Designing a minibinder against a DUF4406 domain-containing protein

The target is a DUF4406 domain-containing protein.

Target sequence: MIIYLSGPITGYPDGNRPAFAAAAARLSHDGHTVINPHDLFQEDERLLRWEDYMRVDLAALLTCDQVQLLPGWDASRGARLEKYVAEQLGMPVVEDTGAA

Starting binder sequence: SADEQLDIHVMIMEVMLEQVKGSPKFAQYKKVYDEGVAEMKEAVKKLIAAGDDEGALAILDPFLGSFIQLMREVKAQ

The predicted pose of the binder on its target:
């Protein structure tokens, strides 16, 4: 499958890259292709507006088979929007470690 | 806010529309989108002006759903 990783970035140390990388590694090990939003941008794009990031992220999400939600997604404006869009598309949404 | 949700829904649909820009029927899809969005924006803005944010938000989800259905028909061709 092609899996989009969705989770909190703003306000997390290092943009939460370790959590994204760990999830990507687990899913890649299981034979999936992983779209990590941190891979979609160059360092010089850090001054873009939230809407600019979201447009790029959503374009990538539209190419995926499933969204996987990282812990903390429910407090993230971007992750909540990605979940909403996936649900409207009828795309499966799975919580990575969100048993509670 | 209902204003913010309107802008976000328009953004979502713009991103989706861009995915089919190379389609032979793109002009047809663009026309349906432009006409529908104009009507939707007018209805939403009227409800916001009347203080009926719930009514305004209630328009957005079904409109997006209808647009997604149109996009699926495009991709099935």
């Amino acid at each position: 499958m092609i899996i989009y990783l969705s989770g909190p970035i703003t306000g997390y140390p290092d943009g939460n890259r370790p959590a994204f990388a760990a999830a990507a590694a687990r899913l890649s090990h299981d034979g999936h292709t992983v779209i990590n939003p941190h891979d979609l941008f160059q360092e010089d794009e850090r001054l873009l507006r939230w809407e600019d990031y979201m447009r790029v992220d959503l374009a990538a999400l539209l190419t995926c088979d499933q969204v996987q939600l990282l812990p903390g997604w429910d407090a993230s404006r971007g992750a909540r929007l990605e979940k909403y869009v996936a649900e409207q598309l009828g795309m499966p949404v799975v919580e990575d470690t969100g048993a509670a | 806010s209902a204003d913010e949700q309107l802008d976000i829904h328009v953004m979502i649909m713009e991103v989706m529309l861009e995915q089919v820009k190379g389609s032979p029927k793109f002009a047809q899809y663009k026309k349906v989108y432009d006409e529908g969005v104009a009507e939707m924006k007018e209805a939403v803005k009227k409800l916001i002006a009347a203080g009926d944010d719930e009514g305004a938000l209630a328009i957005l989800d079904p409109f997006l759903g209808s647009f997604i259905q149109l996009m699926r028909e495009v991709k099935a061709q």

All structures here, and all verdicts on whether a change helps, harms or maintains binding, come from computation rather than measurement.

Round 1. The binder's Val15, on helix 1, rests against target Arg55, Leu58 and Ala59, while its Ile68, on helix 3, meets target Gln88 and Leu89. What does V15W + I68N do?

Result: The pair is strongly disfavored by the calculation, and the starting design remains the running best. No reliable binding arrangement emerges. Tryptophan may be too bulky for the valine's place, and asparagine too polar to cover a leucine.

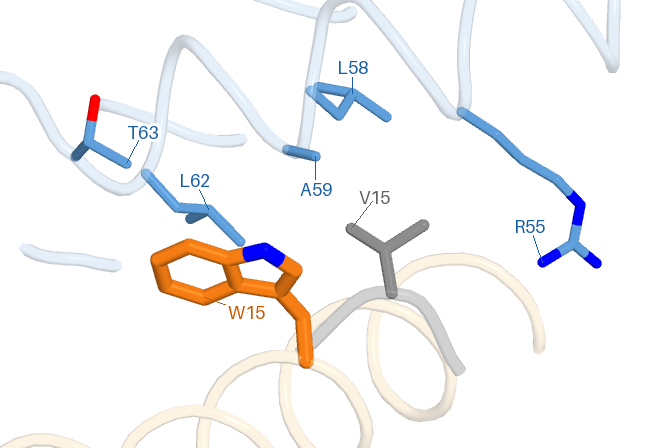
V15W beside target Arg55, Leu58 and Ala59, with the old side chain gray, the new one orange and target residues blue. Throughout, dashed lines are the polar contacts of just the one model drawn; the text counts only contacts that most of the models share.

Round 2. Binder Ile12 touches target Tyr84 and Val85, binder Leu64 touches target Tyr84 and Gln88, and binder Ile68 covers target Gln88 and Leu89. How does I12V + L64Y + I68R fare?

Result: It ranks lower. On the binder, Tyr64 keeps both partners, but Val12 loses target Tyr84, Arg68 loses target Gln88, and Arg72 no longer hydrogen-bonds to the target's Leu89 backbone. This thinner coverage probably explains the drop.

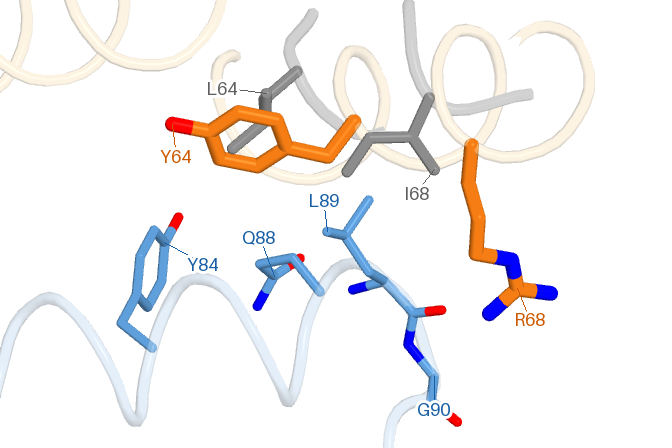
L64Y and I68R near target Tyr84, Gln88 and Leu89.

Round 3. Binder Met11 lies against target Glu51, Met54 and Arg55, one helical turn from where binder Val15 meets target Arg55, Leu58 and Ala59. What follows from M11L + V15A?

Result: Predicted affinity is far lower, and the binder cannot be placed with confidence. Both new residues are nonpolar, which suggests that shape and reach matter here too.

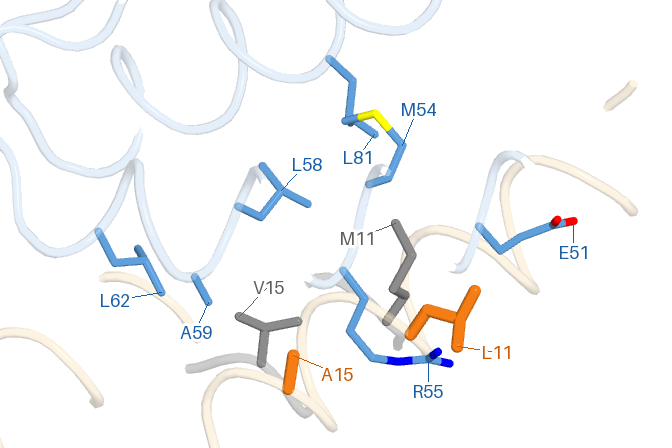
M11L and V15A among target Glu51, Met54, Arg55 and Leu58.

Round 4. Binder Met11 and Val15 flank target Arg55, and binder Met16 reaches target Leu62 and Leu89. What is the effect of M11K + V15D + M16Y?

Result: The variant is far inferior by the score, with no dependable model of the complex. A likely cost is burying charged groups where nonpolar side chains sat.

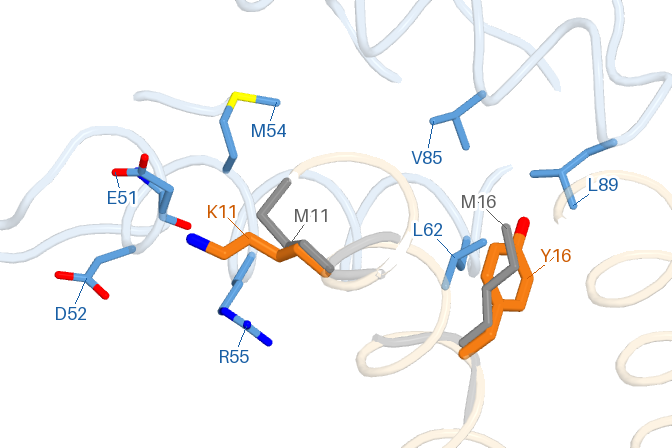
M11K and M16Y laid onto the earlier design's pose, near target Glu51, Arg55, Leu62 and Leu89.

Round 5. Binder Glu14 forms a salt bridge with target Arg55, which binder Val15 also touches. What happens with E14W + V15W?

Result: This is predicted to diminish binding sharply, and the binder's position becomes uncertain. Tryptophan cannot supply the negative charge, and two large rings may crowd the target helix.

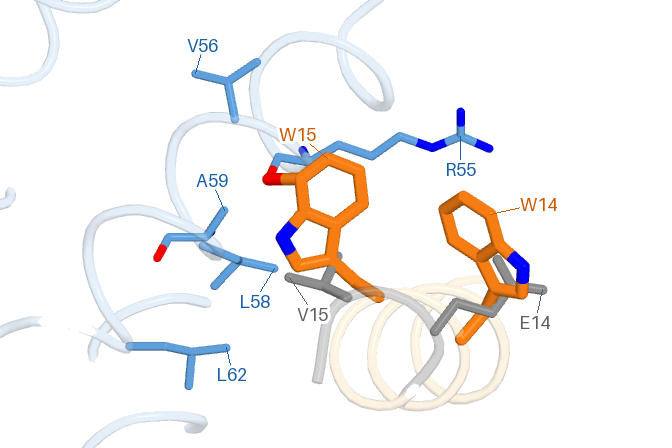
E14W and V15W beside target Arg55, Leu58 and Ala59.

Round 6. Binder Met11 contacts target Glu51, Met54 and Arg55, and binder Gln19 leans on target Leu62. From helix 3, binder Asp61 hydrogen-bonds to target Tyr84. Where does M11E + Q19Y + D61E rank?

Result: It ranks far lower and yields no trustworthy interface. Repulsion between the new Glu11 and target Glu51 is plausible, though the other substitutions may contribute.

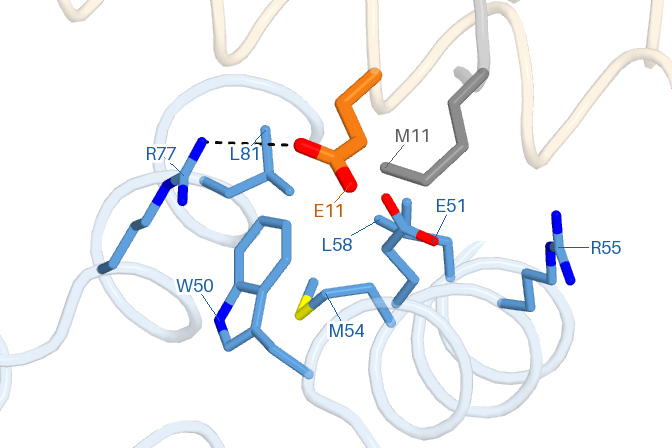
M11E among target Glu51, Met54 and Arg55.

Round 7. Binder Met16 spans target Leu62 and Leu89, binder Gln19 shares that Leu62, and binder Asp61 bonds to target Tyr84. How does M16V + Q19Y + D61S compare?

Result: The calculation disfavors it. Binder Ser61 hydrogen-bonds to both Tyr84 and Gln88 of the target, and binder Tyr19 stays on target Leu62, but the shorter Val16 no longer reaches target Leu89. The lost nonpolar contact may outweigh the added hydrogen bond.

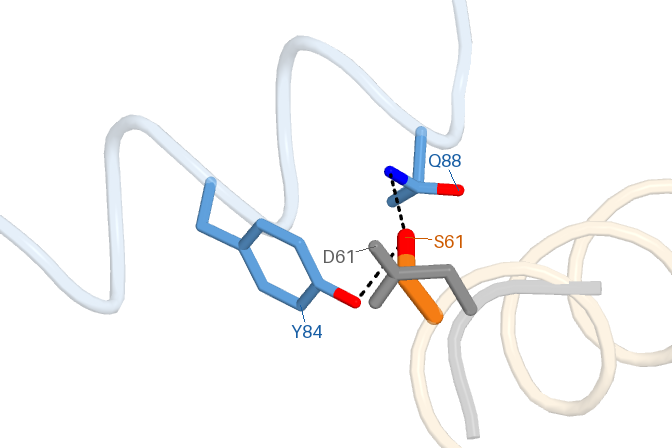
D61S with target Tyr84 and Gln88.

Round 8. Binder Met11 and Val15 together cover the target helix from Glu51 to Ala59. What comes of M11E + V15I?

Result: Predicted affinity is much lower, with no clear docking. Glutamate may sit poorly beside target Glu51, and isoleucine's extra carbon may strain a close fit.

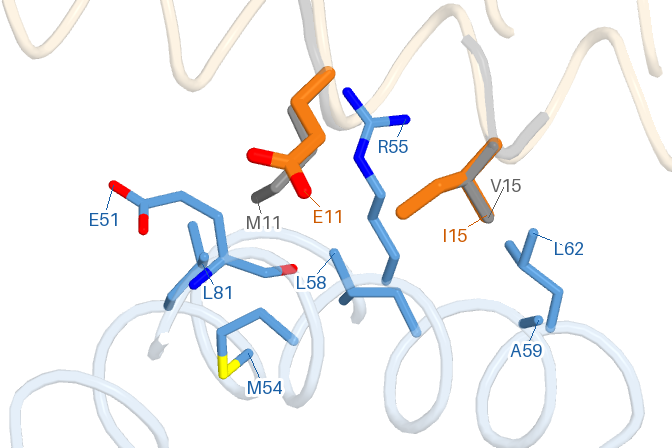
M11E and V15I laid onto the earlier design's pose, near target Glu51, Arg55, Leu58 and Ala59.

Round 9. Binder Val15 sits on target Arg55, Leu58 and Ala59, binder Gln19 on target Leu62, and binder Ile68 on target Gln88 and Leu89. What does V15I + Q19L + I68M bring?

Result: It ranks far below the starting design, which is still the running best. No convincing complex is modelled, so contacts cannot explain the loss.

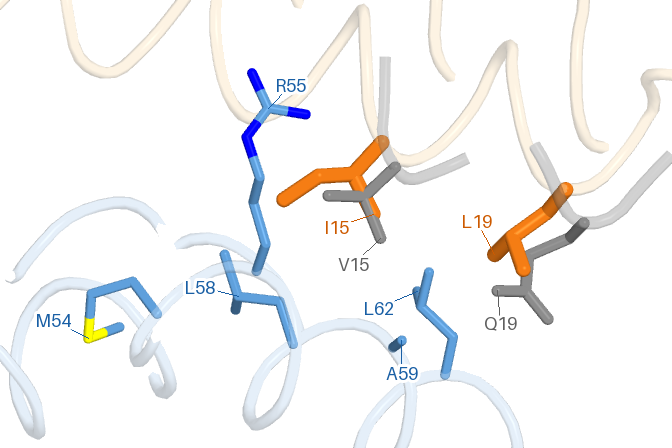
V15I and Q19L near target Arg55, Ala59 and Leu62.

Round 10. Binder Glu14 pairs with target Arg55, and binder Asp61 both touches and hydrogen-bonds to target Tyr84. How does E14D + D61P fare?

Result: It is favored by the calculation and becomes the running best, carrying both substitutions forward. The shorter Asp14 keeps the salt bridge, while binder Pro61 gives up the hydrogen bond and only grazes target Tyr84 and Gln88. These contacts do not account for the gain, though they suggest that the hydrogen bond is dispensable.

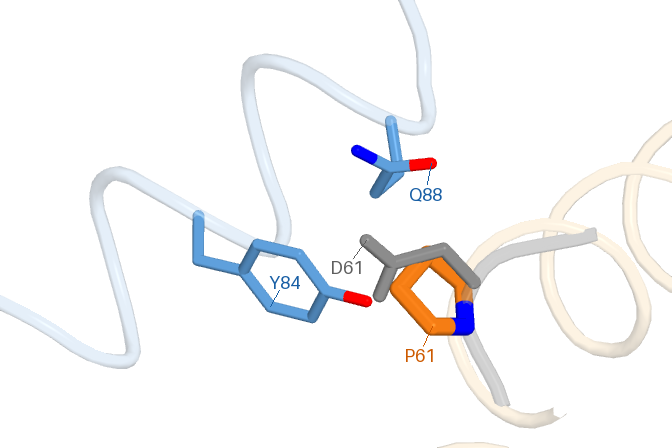
D61P with target Tyr84 and Gln88.

Round 11. Binder Met16 touches target Leu62 and Leu89, whereas binder Phe26, on helix 2, has no lasting contact with the target. What does M16F + F26Y do?

Result: The pair is inferior by the score and is set aside. Binder Phe16 keeps both leucines and adds target Val85, while binder Tyr26 remains out of steady contact. The contacts offer no clear reason for the decline.

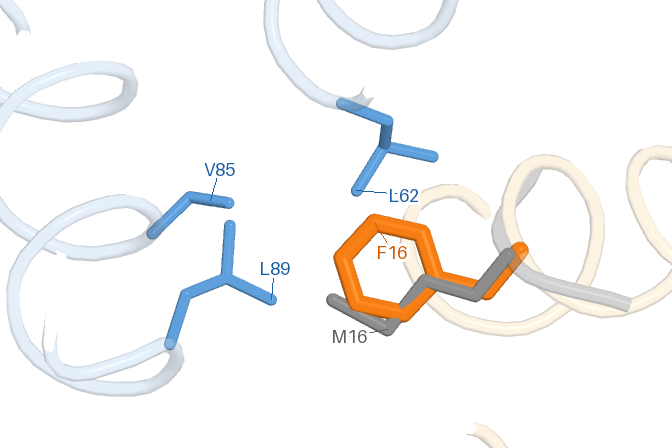
M16F beside target Leu62, Val85 and Leu89.

Round 12. Binder His9 lies against target Tyr84 and hydrogen-bonds to it, and binder Met11 meets target Glu51, Met54 and Arg55. What is the verdict on H9W + M11F?

Result: It is predicted to diminish binding greatly, leaving no well-defined placement. The larger aromatic rings may not fit where a compact histidine and a flexible methionine do.

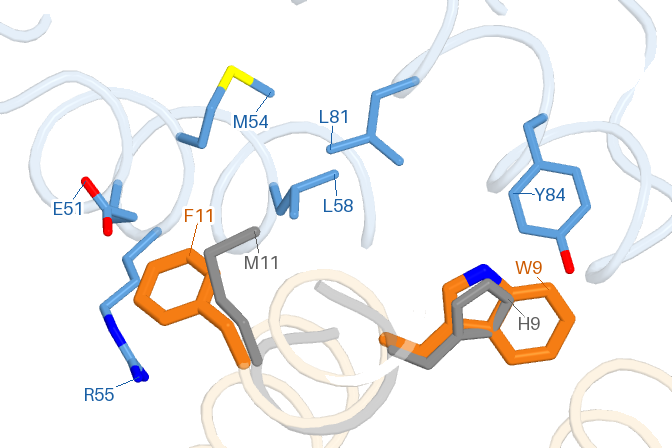
H9W and M11F laid onto the earlier design's pose, near target Glu51, Met54, Arg55 and Tyr84.

Round 13. Binder Met11 reaches target Glu51, Met54 and Arg55, binder Met16 reaches target Leu62 and Leu89, and binder Val32, on helix 2, has no consistent target partner. How does M11A + M16L + V32L rank?

Result: It ranks much lower, and the modelled complex is unreliable. Alanine probably leaves a gap at position 11, although the other substitutions could also matter.

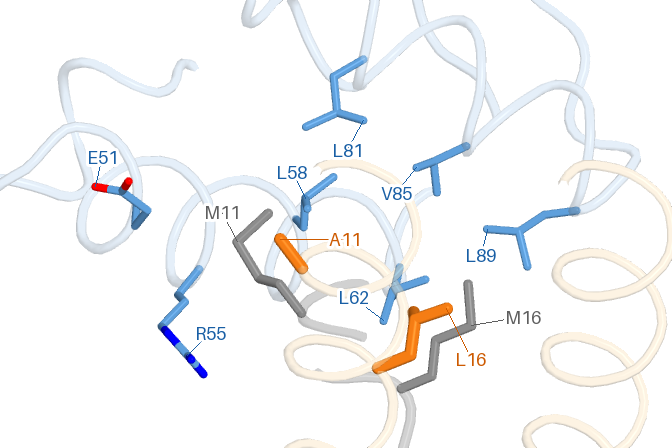
M11A and M16L near target Glu51, Arg55, Leu62 and Leu89.

Round 14. Binder Asp14 holds the salt bridge to target Arg55, and binder Val15 contacts target Arg55, Leu58 and Ala59. What happens with D14H + V15I?

Result: Predicted affinity is lower. Binder Ile15 keeps the valine's partners, but binder His14 makes only a hydrogen bond to target Arg55, and binder Met11 loses target Met54. Isoleucine can evidently be accommodated in the model, though it may nudge the helix, and the missing charge pair is another likely cost.

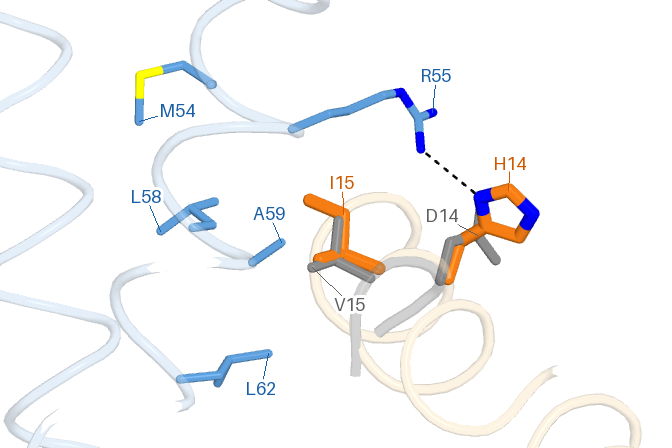
D14H and V15I near target Met54, Arg55, Leu58 and Ala59.

Round 15. Binder His9 bonds to target Tyr84, and binder Val15 nestles against target Arg55, Leu58 and Ala59. What follows from H9R + V15R?

Result: The calculation heavily disfavors it and finds no credible binding mode. An arginine at binder position 15 would probably bring both crowding and like-charge repulsion beside target Arg55.

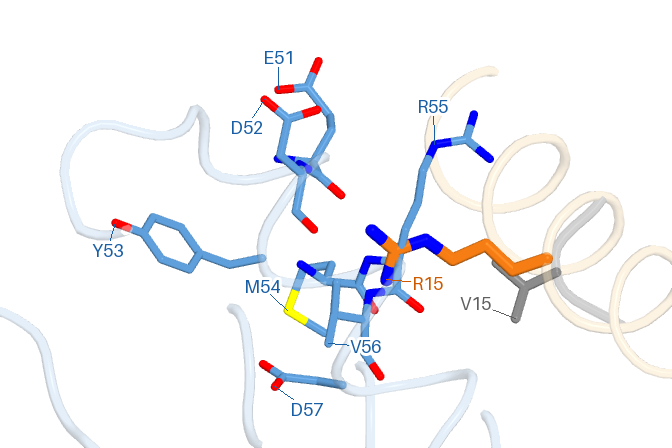
V15R laid onto the earlier design's pose, with target residues Glu51 through Asp57.

Round 16. Binder Met16 rests on target Leu62 and Leu89, while binder Phe26 and Lys45, both on helix 2, make no steady contact with the target. What does M16F + F26Y + K45E do?

Result: It is predicted to boost binding greatly, and all three substitutions enter the running best. Binder Phe16 covers both leucines, and binder Gln19 now touches target Ala59 and hydrogen-bonds to its backbone. Only K45E separates this variant from that of round 11, so it makes the difference in this setting, although neither Glu45 nor Tyr26 of the binder steadily touches the target. An indirect effect on overall charge or helix positioning is possible, but the contacts do not settle it.

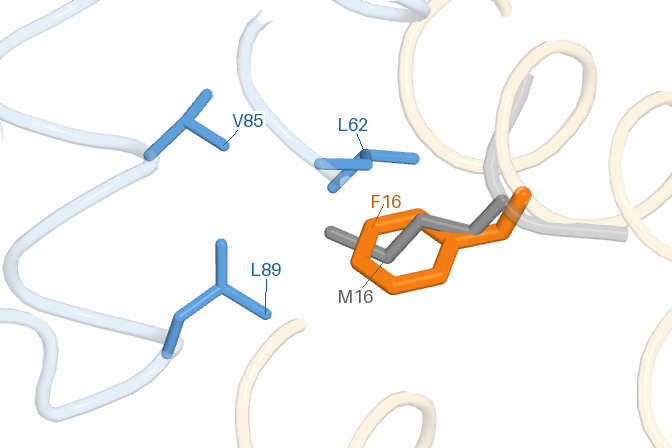
M16F among target Leu62, Val85 and Leu89.

Round 17. Binder Ile8 meets target Trp50 and Leu81, binder Val15 meets target Arg55, Leu58 and Ala59, and binder Ile68 meets target Gln88 and Leu89. How does I8M + V15K + I68L compare?

Result: It is far inferior by the score, with no secure placement, and the running best stands. A long, positive lysine beside target Arg55 is a likely cause, though its effect is not isolated.

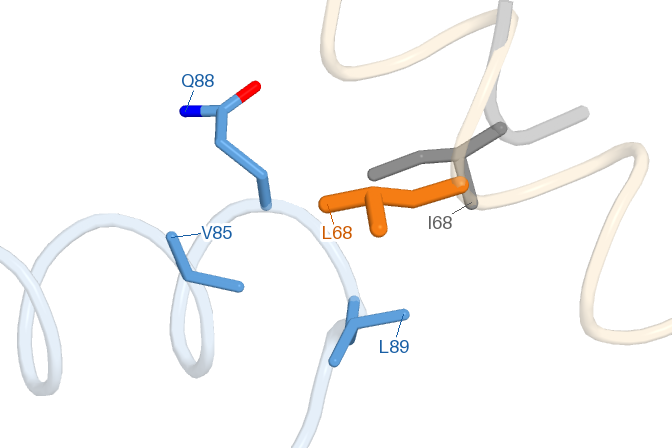
I68L laid onto the earlier design's pose, near target Val85, Gln88 and Leu89.

The best design overall comes from round 16. It carries E14D + M16F + F26Y + K45E + D61P, ranks far higher than the start and has a confidently predicted interface.

Final binder sequence: SADEQLDIHVMIMDVFLEQVKGSPKYAQYKKVYDEGVAEMKEAVEKLIAAGDDEGALAILPPFLGSFIQLMREVKAQ

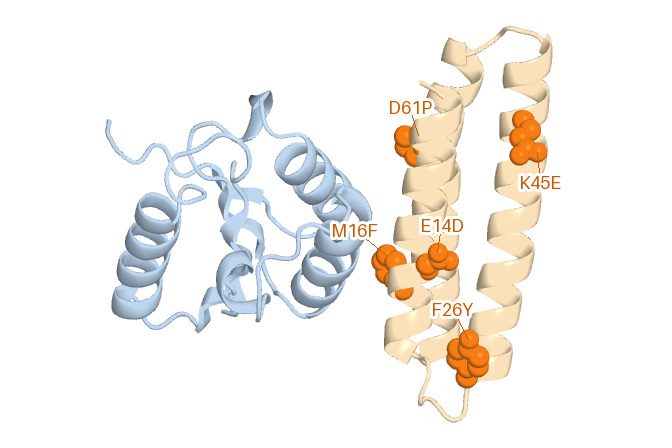
The whole final complex, with the target pale blue, the binder pale orange and the side chains that differ from the start as orange spheres.

The predictions favor a closely fitted nonpolar face on binder helix 1: Ile8 against target Trp50 and Leu81, Met11 against target Glu51, Met54 and Arg55, Ile12 against target Val85, and Val15 against target Arg55, Leu58 and Ala59. Flexible methionine at 11 and small, branched valine at 15 look especially worth keeping, since every variant altering either ranks lower, though always with other substitutions present. Binder position 16 appears to need enough reach for both Leu62 and Leu89 of the target. Phenylalanine provides it, but is favored only alongside the binder's Tyr26 and Glu45 together.

Around this face, the favored design pairs an acidic residue at 14 with target Arg55, and uses binder His9, Gln19 and Arg72 to hydrogen-bond to the target's Tyr84, Ala59 backbone and Leu89 backbone, respectively. On binder helix 3, nonpolar Pro61, Leu64 and Ile68 together cover target Tyr84, Gln88 and Leu89. The predictions argue against charges, large rings or alanine at 11 and 15, against removing the negative charge at 14, and against assuming that an extra contact makes a better design.